# Nanobody edits against a Vibrionaceae glutaredoxin

Target glutaredoxin: MKRITLYMGPRCPHCEAAKAYLDKKGLRYRVVDTATPKGKKLLAATGSRGVPVICIGDTTLRGFSPKAVEKALKGE

Starting nanobody: QVQLQESGGGSVQAGGSLKLSCAASGRTFSNYVIGWFRQAPGQDREFVATILTDGSTFYADSVKGRFTISRDNAKNTGYLQMNSLKPEDTAVYYCAAERAGGGGGYSSEIYWGQGTQVTVSS

The predicted pose of the binder on its target:
């Protein structure tokens, strides 16, 4: 029951892949829209300059990889 | 630099099929994620499909089961097979290429084609 936050921007192929993956797995997640001033600030606070960023519990993933997401969900 | 050119658009009756191509020049496509987006008049550009470098595919709910994204890295070309077309699919379709492995590659590393019109008549 780890919290998942997806930071994404518009017209971003990797972001859309990440979103579709999370939906396919039936996972609940929050989306931060980095096109907004608030979203840009929140993205910067993760230490990343780009999207997607996926926070799973205390883990911050830069970019999207199904394998990395699965590992972070298991706590490995 | 990657330059992208879409082709294969046109007019078709509802229920018909079209296959779009996205030809890349300048660099090898194998290190890029390929995406298709579309924009109808008065609407924002919306996601259609993405294929990752490992061949994994992802689709918008509105096109699942009808559209198939693929790639041929030897030809530096991505494809979007569109079946069972509906009038709602009418839009300009854009190919996008984004470098894999760059965690942000955000707006400065995403390359776009000029678009190809798809018109579906009822």
């Amino acid at each position: 029951m780890k919290r998942i936050t997806l930071y994404m921007g518009p017209r971003c192929p990797h972001c859309e892949a990440a979103k579709a993956y999370l939906d396919k797995k039936g996972l609940r997640y929050r989306v931060v829209d980095t096109a907004t001033p608030k979203g840009k600030k929140l993205l910067a606070a993760t230490g990343s300059r780009g999207v997607p960023v996926i926070c799973i519990g205390d883990t911050t993933l830069r970019g999207f990889s199904p394998k990395a997401v699965e590992k972070a969900l298991k706590g490995e | 630099q990657v330059q992208l050119q879409e082709s294969g658009g046109g007019s078709v009756q509802a229920g018909g099929s079209l296959k779009l191509s996205c030809a890349a020049s300048g660099r090898t496509f194998s290190n890029y994620v390929i995406g298709w987006f579309r924009q109808a008049p008065g609407q924002d550009r919306e996601f259609v499909a993405t294929i990752l470098t490992d061949g994994s595919t992802f689709y918008a709910d509105s096109v699942k089961g009808r559209f198939t994204i693929s790639r041929d890295n030897a030809k530096n070309t991505g494809y979007l097979q569109m079946n069972s077309l509906k009038p709602e699919d009418t839009a300009v379709y854009y190919c996008a290429a984004e470098r894999a492995g760059g965690g942000g590659g955000y707006s400065s590393e995403i390359y776009w084609g000029q678009g190809t019109q798809v018109t579906v008549s009822s």

The target site comprises the segment from Arg11 to His14, a helix face bearing Glu16, Ala17, Ala20 and Tyr21, and two stretches around Val51 and Phe64. The starting binder meets target His14 with Val33 and Glu98, the helix with Phe58, and the Val51 loop with Tyr106. Framework residues cover target Arg11.

All structures and outcomes here are computed, so experiments might show different effects on binding. Numbering is sequential along each chain, without an antibody scheme, and residues below are the binder's unless assigned to the target.

## Serine in place of Val33, tyrosine in place of Arg99

This mutant is a far better predicted binder than the start, and both edits are kept. Val33 in CDR1 only rests against target His14, whereas serine adds a hydrogen bond. Position 99 in CDR3 grazes that histidine before and after. The new bond may help, but neither edit is tested alone.

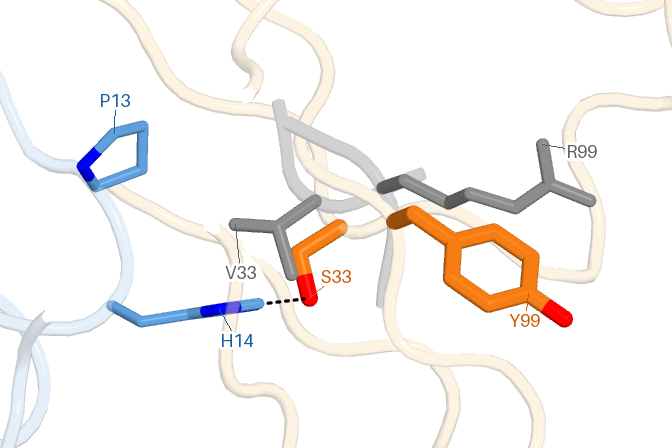
Ser33 and Tyr99 near target Pro13 and His14, with old side chains gray, new ones orange and target residues blue. The close-ups each come from a single predicted structure, whose polar contacts are dashed; only those that persist from model to model count as bonds in the text.

## Aspartate in place of Asn31, asparagine in place of Tyr106

The pair is expected to make a stronger binder and carries forward. Position 31 has no lasting target contact either way. Tyr106 hydrogen-bonds to the backbone of target Arg49 and Gly50. Asparagine bonds to target Ser48 and Gly50 and adds contact with target Val51 and Pro52, suggesting that a smaller side chain fits this loop more closely.

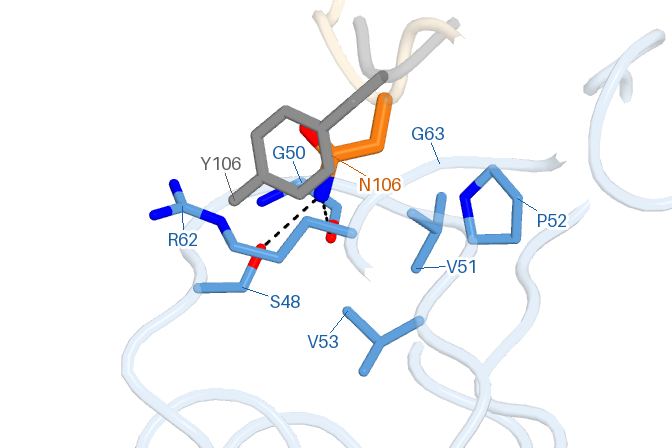
Asparagine in place of Tyr106, among target Ser48, Gly50, Val51 and Pro52.

## Tryptophan in place of Glu98, methionine in place of Asn106

The result is a far poorer predicted binder than the best design so far, with no reliable placement on the target. Glu98 in CDR3 hydrogen-bonds to both the backbone and side chain of target His14. Both replacements add bulk where polar bonds stood, so either could be responsible.

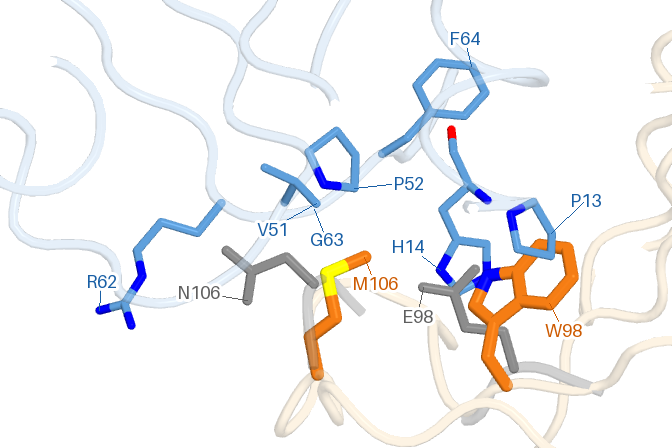
Trp98 and Met106 laid onto the earlier pose, near target Pro13, His14 and Val51.

## Tyrosine in place of Phe58, tryptophan in place of Tyr99

A weaker binder is expected. Tyr58 in CDR2 keeps phenylalanine's contacts with target Ala17, Ala20, Tyr21 and Phe64, and position 99 stays peripheral. Asn106 loses its packing against target Val51, Pro52 and Gly63, but the contacts at the edited positions do not explain why.

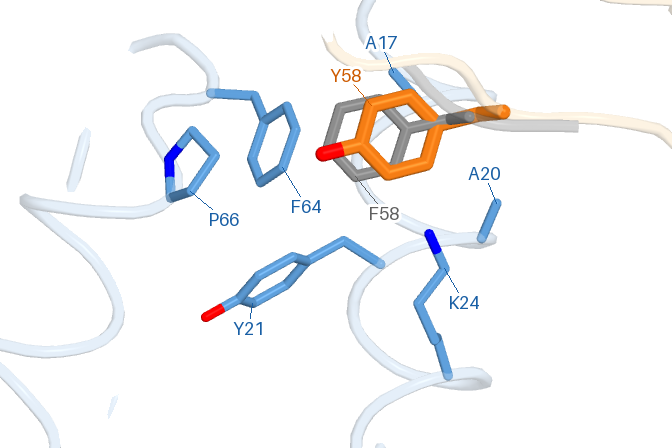
Tyrosine in place of Phe58, beside target Ala17, Ala20, Tyr21 and Phe64.

## Valine in place of Phe58, glutamine in place of Glu98, leucine in place of Ser107

These edits give a much poorer predicted binder. Valine falls short of target Tyr21 and Phe64, and glutamine keeps the bond to the backbone of target His14 but not to its side chain. Leu107 gains contact with target Val51, while Gly104 and Asn106 lose hydrogen bonds. The losses appear to outweigh the added packing.

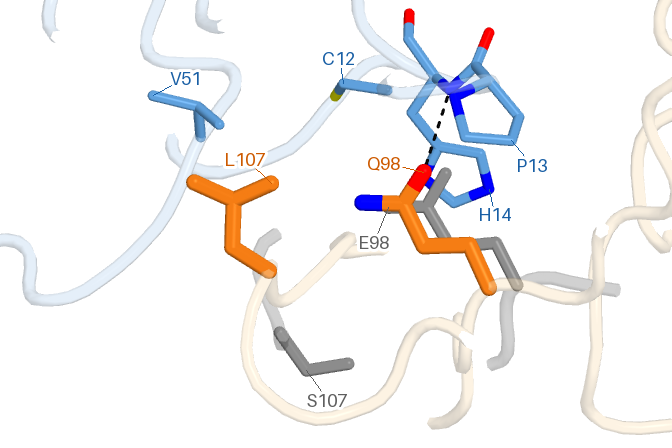
Gln98 and Leu107 with target Cys12, Pro13, His14 and Val51.

## Threonine in place of Gly104, valine in place of Asn106

This mutant is expected to be a weaker binder. Gly104 forms a backbone-to-backbone hydrogen bond with target Phe64, which threonine merely brushes. Valine retains some packing but cannot make asparagine's side-chain bonds, and Gly105 loses its bond to target His14. CDR3 may need glycine's flexibility to lie this close.

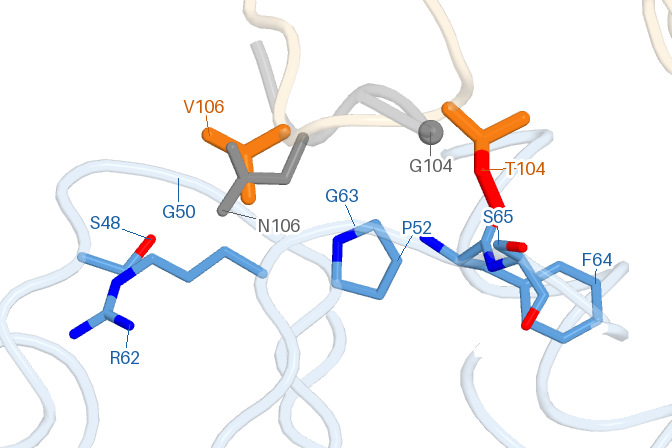
Thr104 and Val106 near target Gly50, Arg62 and Phe64.

## Arginine in place of Leu52, histidine in place of Asn106

A far poorer predicted binder results, and its position on the target is uncertain. Leu52 in CDR2 lies against target Phe64 and Pro66, a nonpolar patch that probably suits a charged arginine badly. Histidine may also disrupt the bonds made by Asn106.

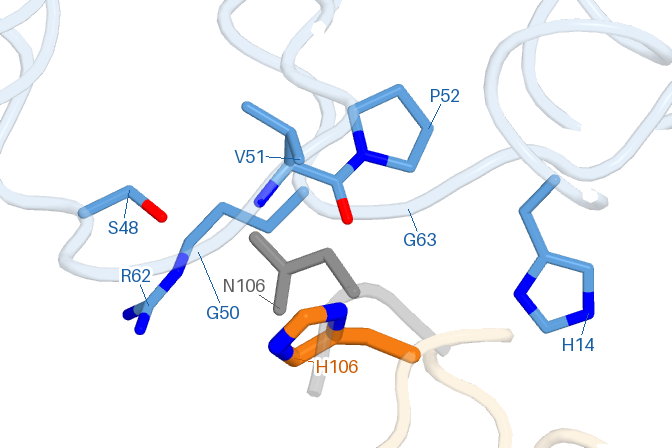
His106 laid onto the earlier pose, near target Ser48, Gly50 and Val51.

## Arginine in place of Thr57, tryptophan in place of Gly104

Here the expectation is a much weaker binder. Position 57 makes no stable contact with either side chain. Tryptophan gives up the backbone bond to target Phe64 and only skims the surface, while Asn106 loses target Val51 and Pro52. This again suggests that position 104 has little use for a side chain.

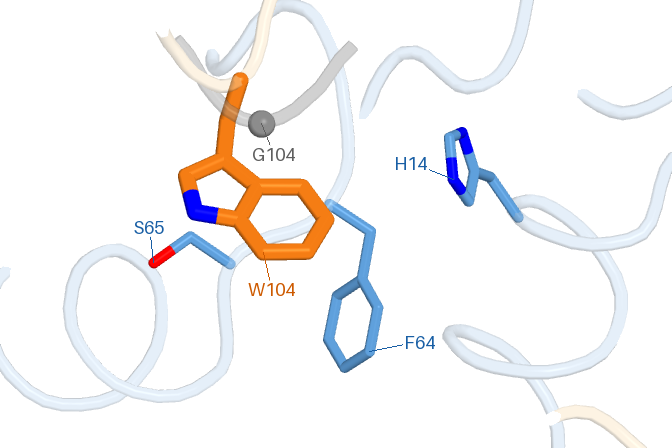
Tryptophan in place of Gly104, beside target His14, Phe64 and Ser65.

## Phenylalanine in place of Leu52, valine in place of Ile110

The mutant is a far poorer predicted binder and yields no dependable complex. Both edits preserve hydrophobicity, so shape is the likelier problem. Phenylalanine may crowd target Phe64 and Pro66, or valine may be too short to replace Ile110 against target Pro13.

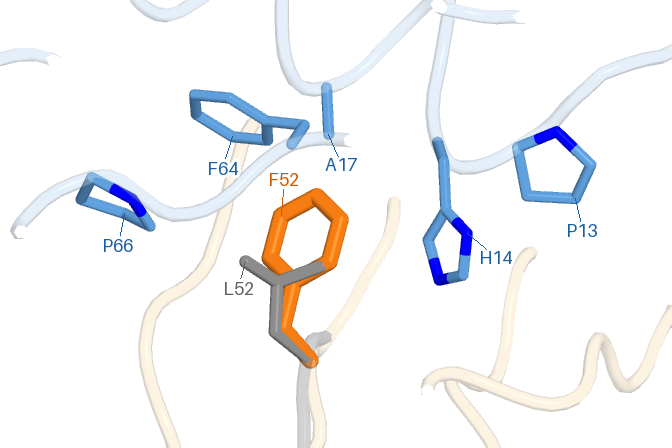
Phe52 laid onto the earlier pose, near target Ala17, Phe64 and Pro66.

## Histidine in place of Ser33, serine in place of Phe58, asparagine in place of Glu98

Together these are expected to make a far weaker binder. His33 leaves target His14 for Ala17, and Ser58 retains only target Ala20, although Asn98 still bonds to target His14. The binder shifts, gaining a salt bridge from Asp44 to target Arg11 but separating Leu52 from target Phe64. Lost hydrophobic coverage is a plausible cause.

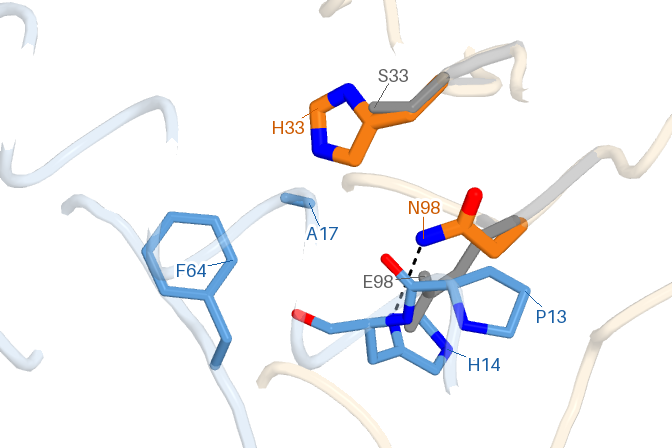
Asn98 and His33 near target Pro13, His14 and Ala17, with the old binder laid onto the new pose.

## Isoleucine in place of Phe58, serine in place of Tyr59, arginine in place of Glu98

This combination is a much poorer predicted binder, with no trustworthy pose to interpret. It removes the aromatic ring from the target helix and puts a long, positive side chain where glutamate bonds to target His14. Tyr59 has only glancing contact to lose, but its share cannot be separated.

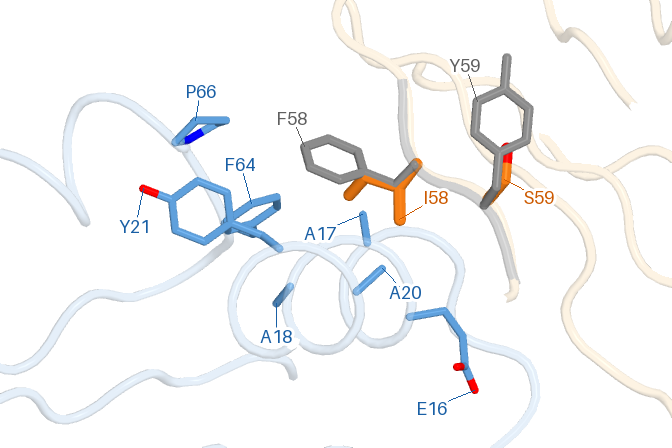
Ile58 and Ser59 laid onto the earlier pose, near target Ala17, Ala20 and Tyr21.

## Valine in place of Ser33, methionine in place of Glu98, valine in place of Asn106

This mutant is a better predicted binder and becomes the best design so far. All three positions trade hydrogen bonds for nonpolar packing. The restored Val33 covers target Pro13 and His14, Met98 spans target Cys12 to His14, and Val106 meets target Gly50, Val51 and Arg62.

Elsewhere, Ala96 reaches target Pro13, Ile110 reaches target Cys12, and Ser107 gains a backbone bond with target Val51. Val106 also appears in a poorer mutant, alongside Thr104, so the gain may reflect how these side chains fit together.

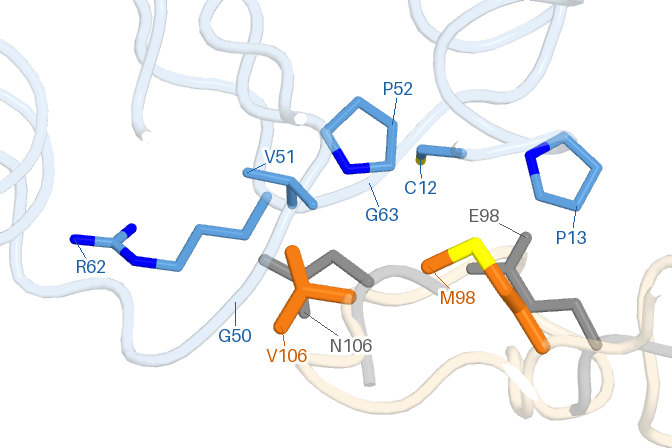
Met98 and Val106 with target Cys12, Pro13, Gly50, Val51 and Arg62.

## Tryptophan in place of Phe58, proline in place of Ala100, aspartate in place of Ser108

Against the best design so far, a much weaker binder is expected. Trp58 touches the same residues as phenylalanine, and positions 100 and 108 remain marginal. Despite some gains nearby, Thr50 loses its bond to target Pro13, Ala96 loses its packing there, and Phe37 leaves target Glu16. A larger ring or stiffer loop could be unsettling the fit.

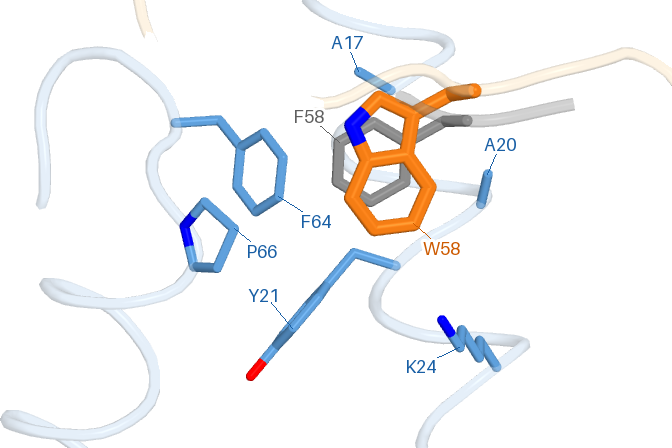
Tryptophan in place of Phe58, against target Ala17, Ala20, Tyr21 and Phe64.

## Serine in place of Val33, leucine in place of Ala100

The outcome is a far poorer predicted binder. Serine regains its bond to target His14, and leucine also contacts that residue, but positions 33, 50 and 96 all lose target Pro13. Serine is part of an improvement when Glu98 is present, so position 33 may need to match the polarity of position 98. Leu100 could equally be at fault.

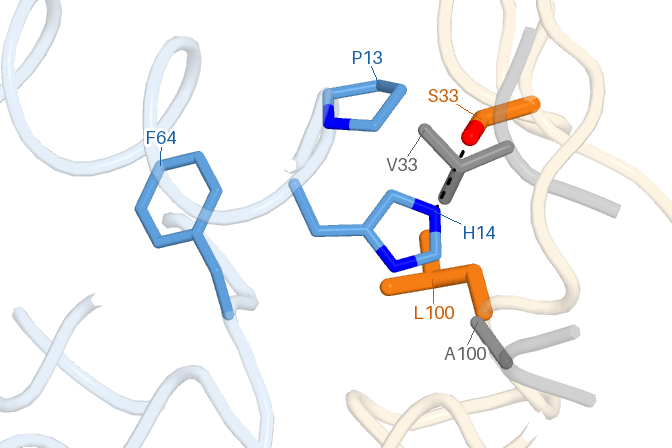
Ser33 and Leu100 around target Pro13, His14 and Phe64.

## Phenylalanine in place of Ala96, alanine in place of Val106

This pair is expected to give a much weaker binder, and no convincing complex emerges. Ala96 already touches target Pro13, probably leaving little room for a ring. Alanine at 106 would offer less surface to target Val51 and Arg62.

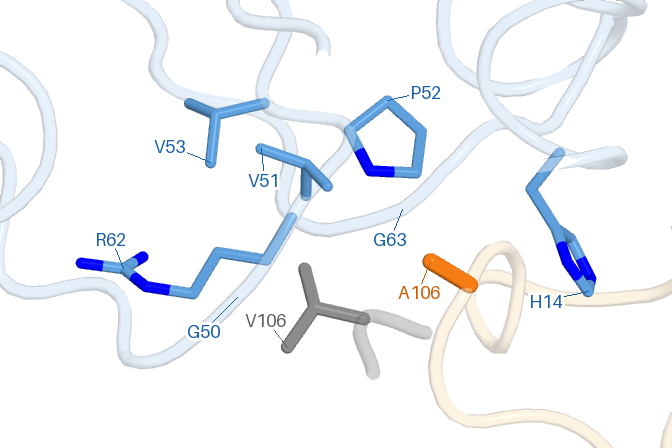
Ala106 laid onto the earlier pose, near target Gly50, Val51 and Arg62.

## Isoleucine in place of both Val33 and Val106

The mutant is a poorer predicted binder. Each isoleucine touches the same target residues as the valine it replaces, so the contacts leave the result unexplained. One or both sites may lack room for an extra carbon.

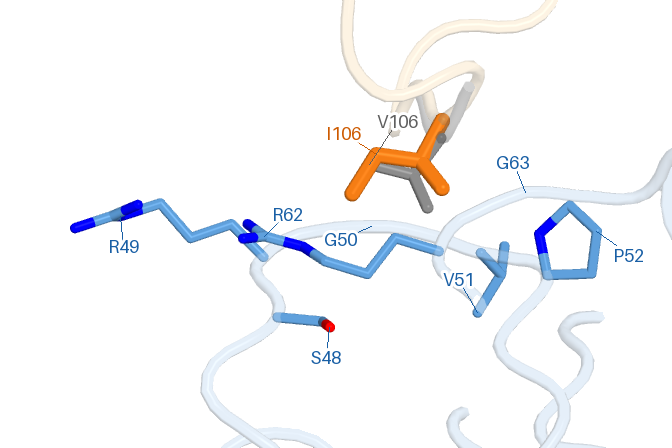
Isoleucine in place of Val106, beside target Gly50, Val51 and Arg62.

## The best design and what the target favors

The best design overall, a far better predicted binder than the start, has aspartate in place of Asn31, methionine in place of Glu98, tyrosine in place of Arg99 and valine in place of Tyr106.

Its sequence: QVQLQESGGGSVQAGGSLKLSCAASGRTFSDYVIGWFRQAPGQDREFVATILTDGSTFYADSVKGRFTISRDNAKNTGYLQMNSLKPEDTAVYYCAAMYAGGGGGVSSEIYWGQGTQVTVSS

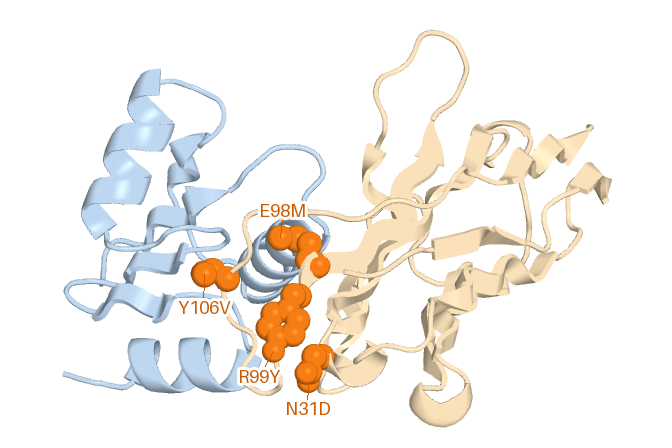
The final complex, with the target pale blue, the binder pale orange and side chains that differ from the start as orange spheres.

The predictions favor a close, mostly nonpolar fit around target Cys12, Pro13 and His14, supplied by Val33, a small Ala96, Met98 and Ile110, with a hydrogen bond from Thr50. They favor phenylalanine at 58 on the target helix and leucine at 52 against target Phe64 and Pro66. Along CDR3, they favor a compact valine at 106 and backbone hydrogen bonds from Gly104, Gly105 and Ser107. Framework residues Phe37, Arg45, Phe47 and Trp112 cover target Arg11 and Glu16, but no mutant tests them.

The predictions disfavor bulk at 96 and 104, larger residues at 52, tryptophan or arginine at 98, and every replacement tried for Phe58. Because each mutant combines edits, these preferences are inferences, and positions 33, 98 and 106 are best considered as a set.